The surface we are looking at is a largely helical, highly charged face of the regulatory protein MerR from Ktedonobacter, together with its neighbouring loops. The binder covering it was an antibody Fv. Every structure and binding change you will meet here was predicted by computation rather than observed.

The target sequence: MSMQEDEDFLTSEEARKRLNVSSRTLERYVRDGLLKKYRRRVGREVYYKQSEVEDLLRIHPVEDIEDR

The starting antibody: VH: QVQLQESGPGLVKPSETLSLTCTVSGGSISALLVRWGWIRQPPGKGLEWIGSINALRRTRYNPSLKSRVTISVDTSKNQFSLKMNSMTAADTAVYYCARLVYLTYEDDPGDEVLVAAYWGQGTLVTVSS VL: QSALTQPPSVSGAPGQRVAISCTGSSANIGAGEDVHWYQQLPRTAPKLLIYGNSNRASGVPDRFSGSQSGTSASLVITGLQPEDEADYFCQSWDDSLNAWVFGTGTKVTVL

The two are predicted to dock like this:
């Protein structure tokens, strides 16, 4: 039995589909500090933590800008 | 009806640390897809983004200021704060806190962009001996 | 010095059209970064007008419109009204500064 902690990770395509956002919105989420990009020790492929993605999907009050 | 109010000293001596607090009312600071930001405006000049934080304490800082800025959140008080070290006269400005939200594009709901949708009234901070 | 440059001022009579340019570079608008516009009435905080180049924020009249081409953006106010007298700032993301950048600001005067 492994004593190492395992984490579920998503590819960029999986994260985009899960969040239902465009590629550039996913990049904006990283740029804006909502998500982090992860890589294996060797390789250039980018992953996202599933727990971080799921946190963004929790039901929240609807945002609307009112100019009053 | 989210409202934001800055509080803190209006006068800071050179080389000292600025400490400002933004109190949020009419909404929860714990919303995860929202970021809480600080933006400043030197008198008679343009705007400069300082940085932002979310409810999970993930920060983003303007790289030009990062070495002397700390933004923090206190969920129990529904507040977030700015500390800026080593103040100089060039740091004299009106400091705004802001609620940063994602807005969708009308033609493509999968496209979103973070914007400063709600602003505090601003507080003037003067750096002078 | 500023990543986004705007004319210092423009003016027009009531009912006229004014346009405000926002000139950037290949590091921001020219890299495909969208432009947002803020209105700042005297002695008040900025208010979002336009986001994503051309989308009006909720409650913003349709006499305000935005566009982007190449490394520049433009805010147009048609049917100019006295309450439009304010400072206007463009804003984008800059890839080389790794930061939000704001334009130098334009004062609109209603004659």

Numbering runs sequentially along each chain, without an antibody scheme. At the start, heavy-chain CDR-H3 lay along target residues S22 to D32, while light-chain E33 and D34 formed salt bridges to that stretch's arginines. Each trial altered the running best.

In the first trial, heavy-chain L32->I left predicted binding about unchanged, and leucine stayed. This CDR-H1 residue rested against target D55 and H60. Isoleucine did the same and also reached target R58, so the site seemed to accept either hydrophobic shape.

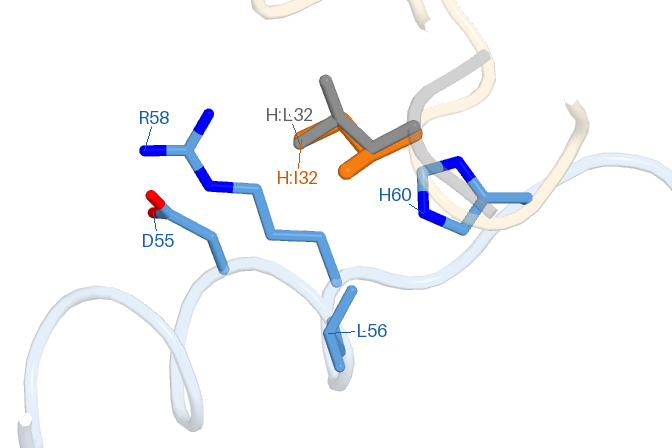
Heavy-chain L32->I near target D55, R58 and H60, with the old side chain gray, the new one orange and target residues blue. These views use one predicted model apiece and draw its polar contacts as dashes; the text counts only contacts that most of the models share.

The predicted affinity conferred by heavy-chain L114->I trailed far behind that of the running best. Leucine, in CDR-H3, had leaned on target D32; with isoleucine, the complex could not be modelled reliably. Branching closer to the backbone may have disturbed the loop.

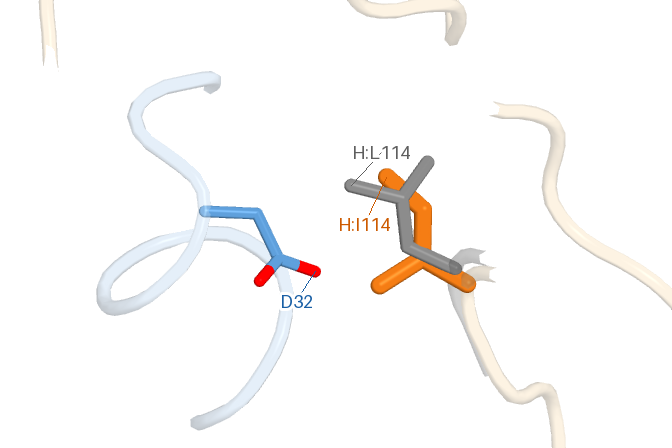
Heavy-chain L114->I beside target D32, overlaid on the earlier pose.

Heavy-chain D111->H greatly weakened predicted binding. The CDR-H3 aspartate had hydrogen-bonded to target S22 and formed a salt bridge with target R24. The variant's placement was uncertain, but histidine lacks the negative charge, a plausible reason for the loss.

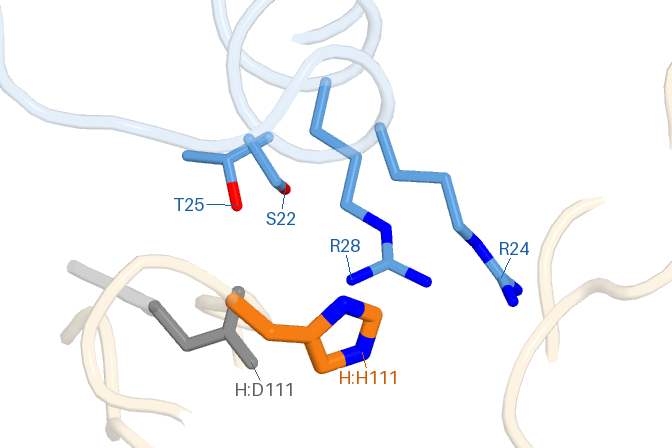
Heavy-chain D111->H near target S22, R24, T25 and R28.

With heavy-chain R58->S in place, the binder outperformed the running best in the predictions, and serine was carried forward. The CDR-H2 arginine had a salt bridge to target E52 and a hydrogen bond to the backbone of target L34. Serine merely grazed target G33, and heavy-chain L33 lost touch with target Y29. These losses do not explain the gain; perhaps a short side chain was easier to accommodate.

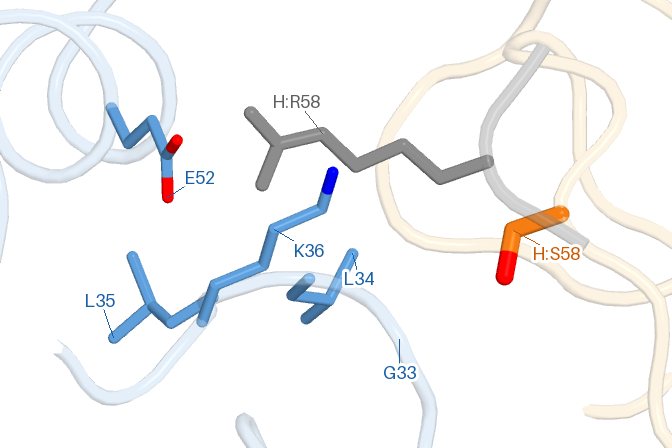
Heavy-chain R58->S near target G33, L34 and E52.

If heavy-chain V113->N were made, binding would probably be severely compromised. Valine, in CDR-H3, had nestled against target R28, and asparagine yielded no trustworthy arrangement. A polar amide presumably substituted poorly for a compact hydrophobic group.

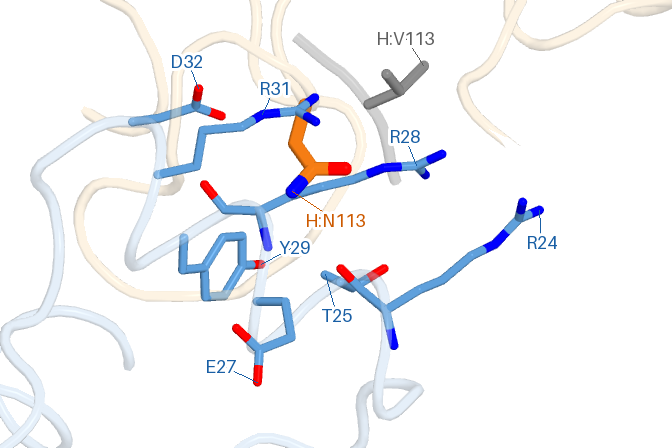
Heavy-chain V113->N around target R28, overlaid on the earlier pose.

The modelled affinity with heavy-chain R35->N fell below that of the running best. This CDR-H1 arginine had lain against target D32 and hydrogen-bonded to its backbone. Asparagine, probably too short, held no lasting contact. New packing of heavy-chain L56 on target L34 and heavy-chain S58 on target G33 did not compensate.

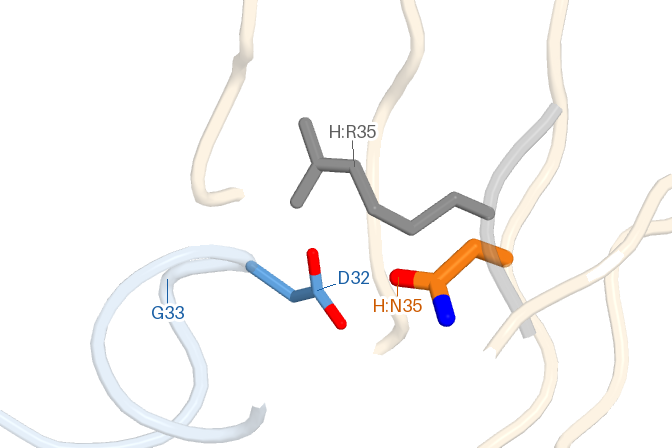
Heavy-chain R35->N near target D32 and G33.

Heavy-chain E112->F sharply weakened predicted binding. This CDR-H3 glutamate had hydrogen-bonded through its backbone to target T25 and R28, and through its side chain to target Y29. The phenylalanine variant could not be placed with confidence. Its ring cannot make that side-chain bond and may have crowded the helix.

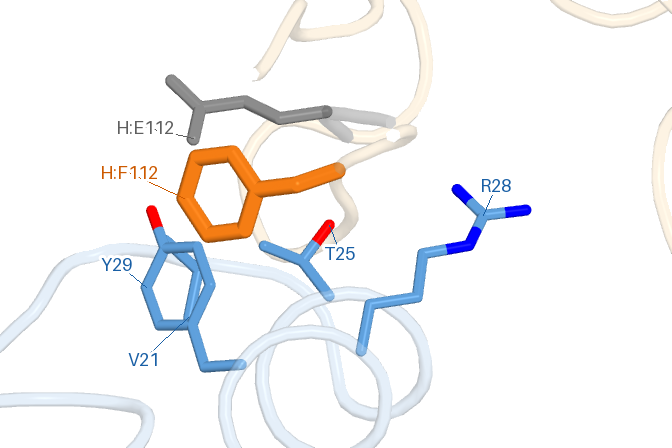
Heavy-chain E112->F near target T25, R28 and Y29, overlaid on the earlier pose.

With heavy-chain G110->Q, the binder was predicted to outperform the running best, and glutamine joined serine 58 in the heavy chain. Glycine, in CDR-H3, had offered only backbone hydrogen bonds, to target S22 and T25. Glutamine preserved those, hydrogen-bonded to target N20, and lay across target N20, V21 and S22, which likely explains the gain. Elsewhere, heavy-chain A31 met target D64 and heavy-chain V101 and Y118 met target E66, while heavy-chain R99 lost its salt bridge to target E63.

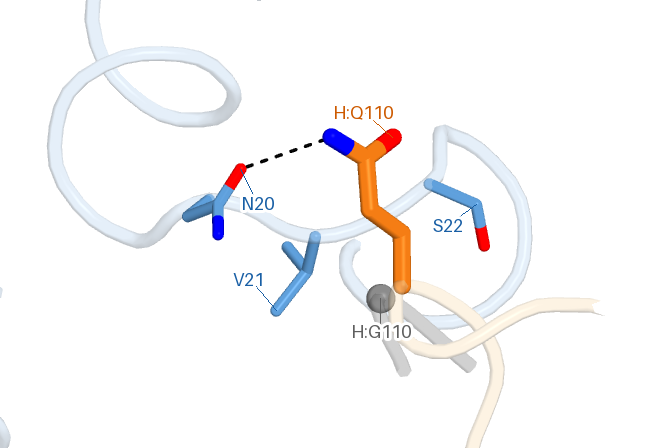
Heavy-chain G110->Q against target N20, V21 and S22.

If heavy-chain A31->V were made, binding would probably be about the same, so alanine remained. In CDR-H1, alanine had touched target D64, whereas valine only brushed target E63. The heavy-chain R99 salt bridge returned and the contacts with target E66 vanished, suggesting that this edge could trade contacts at little cost.

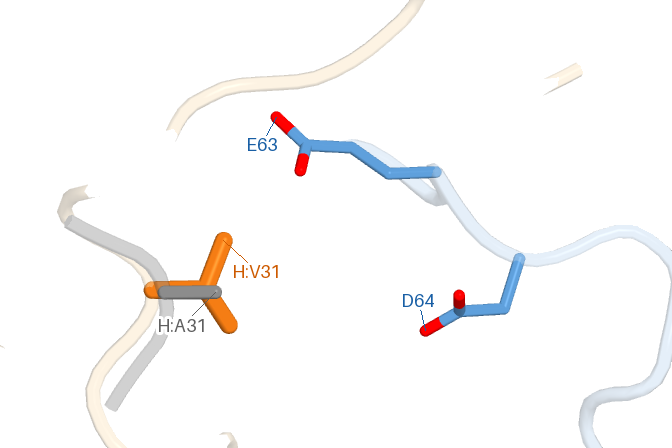
Heavy-chain A31->V near target E63 and D64.

The computed affinity conferred by heavy-chain E112->F, now tried alongside heavy-chain Q110, trailed the running best by a wide margin. Glutamate had by then added packing on target Y29 and a salt bridge to target R68. Phenylalanine again left the pose unresolved, consistent with a need for a polar, acidic side chain.

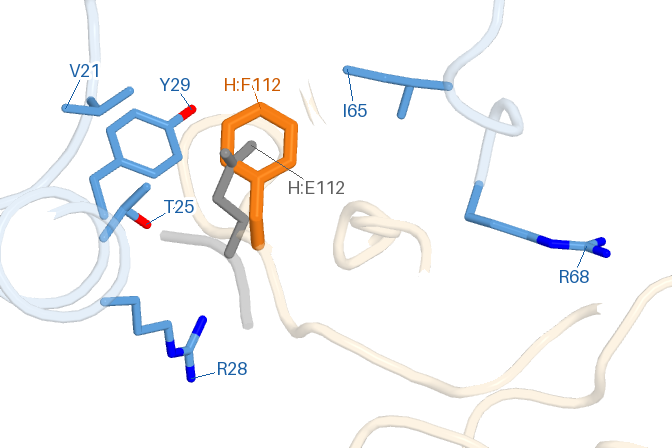
Heavy-chain E112->F near target T25, R28, Y29 and R68.

Heavy-chain V113->N, revisited in this same background, greatly weakened modelled binding. Valine still rested on target R28, and asparagine again gave no dependable complex. The neighbouring glutamine evidently offered no rescue.

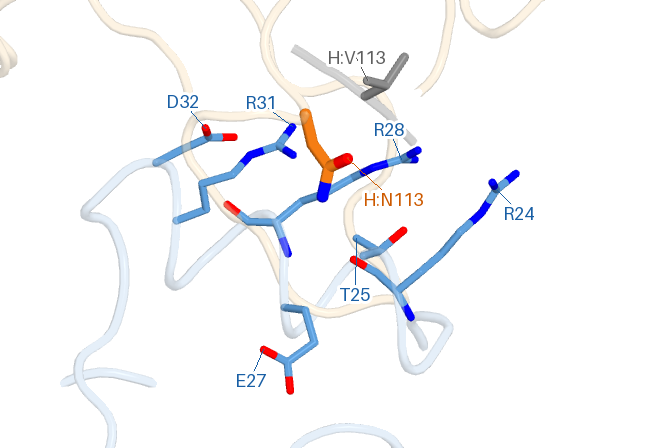
Heavy-chain V113->N around target R28, overlaid on the earlier pose.

With heavy-chain L33->T in place, the binder outperformed the running best computationally, and threonine was retained. Leucine, in CDR-H1, had contacted target L34; threonine reached both target L34 and L56. Its smaller size may have let the loop settle closer. Heavy-chain S28 also gained a hydrogen bond to target D64, heavy-chain A31 shifted to target H60, and heavy-chain R60 came against target D32.

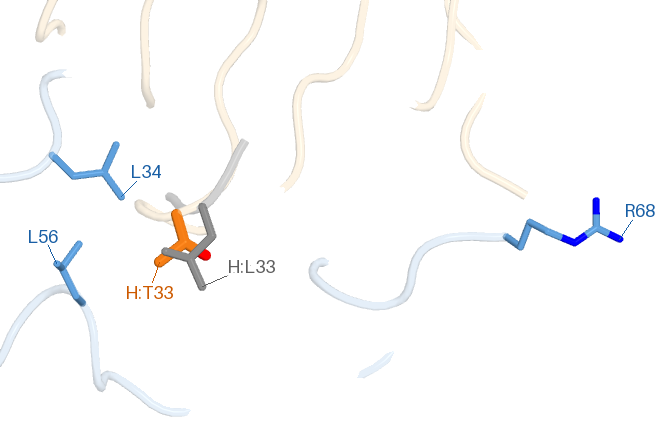
Heavy-chain L33->T near target L34 and L56.

If heavy-chain Y102->K were made, binding would probably be badly compromised. The CDR-H3 tyrosine had sat against target Y29, D32 and L34, hydrogen-bonding to D32. Lysine kept Y29 and L34 but, despite its positive charge, lost D32. Several of the CDR-H1 contacts also disappeared.

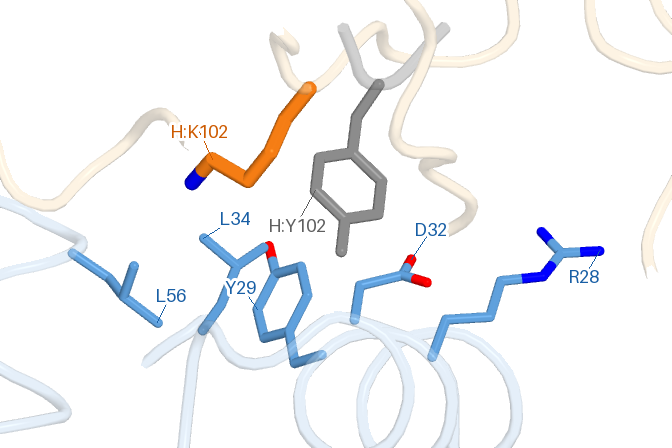
Heavy-chain Y102->K among target Y29, D32 and L34.

The predicted affinity conferred by heavy-chain Y102->L trailed that of the running best, though less severely. Leucine likewise kept target Y29 and L34 and lost D32, with the same CDR-H1 losses. I would infer that this partly hydrophobic site tolerated leucine better than a charge, while only tyrosine supplied both packing and the hydrogen bond.

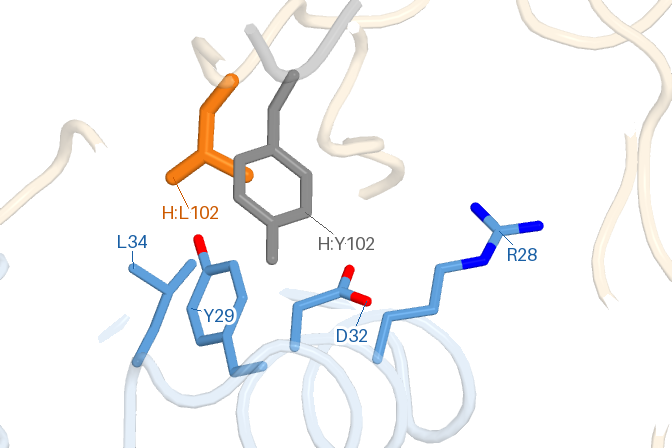
Heavy-chain Y102->L among target Y29, D32 and L34.

Heavy-chain V113->W greatly weakened predicted binding. Valine's contact with target R28 gave way to a complex too uncertain to interpret. Since polar asparagine and bulky tryptophan both fared poorly, the position probably needed something both small and nonpolar.

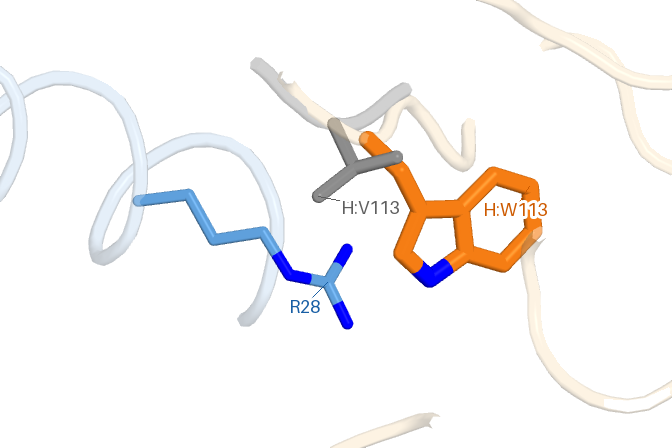
Heavy-chain V113->W beside target R28.

The overall best design therefore carried heavy-chain R58->S, G110->Q and L33->T. It was predicted to bind far better than the start, with a confidently modelled interface.

Its sequence: VH: QVQLQESGPGLVKPSETLSLTCTVSGGSISALTVRWGWIRQPPGKGLEWIGSINALRSTRYNPSLKSRVTISVDTSKNQFSLKMNSMTAADTAVYYCARLVYLTYEDDPQDEVLVAAYWGQGTLVTVSS VL: QSALTQPPSVSGAPGQRVAISCTGSSANIGAGEDVHWYQQLPRTAPKLLIYGNSNRASGVPDRFSGSQSGTSASLVITGLQPEDEADYFCQSWDDSLNAWVFGTGTKVTVL

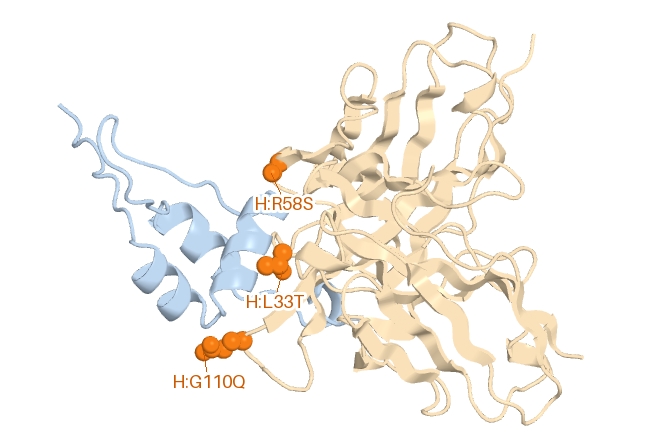
The whole final complex, with the target pale blue, the binder pale orange and side chains that differ from the start as orange spheres.

So what does this target want? The predictions favor a CDR-H3 closely fitted to the helix from target R24 to D32. That means acidic heavy-chain D111 for target S22 and R24, acidic E112 for target Y29, compact nonpolar V113 against target R28, and leucine at 114 against target D32. They also favor heavy-chain Y102, with its ring and hydroxyl, and the long reach of heavy-chain R35, both meeting target D32. Light-chain E33 and D34 paired with the target's arginines in both the starting and final models, but were never varied.

Around that core, the predictions favor a polar side chain reaching target N20 from heavy-chain position 110, and smaller residues at heavy-chain 33 and 58. Heavy-chain 31 and 32 tolerated conservative substitutions. They argue against removing the CDR-H3 acids, shortening heavy-chain R35, replacing heavy-chain Y102, or changing the size, polarity or branching at heavy-chain 113 and 114.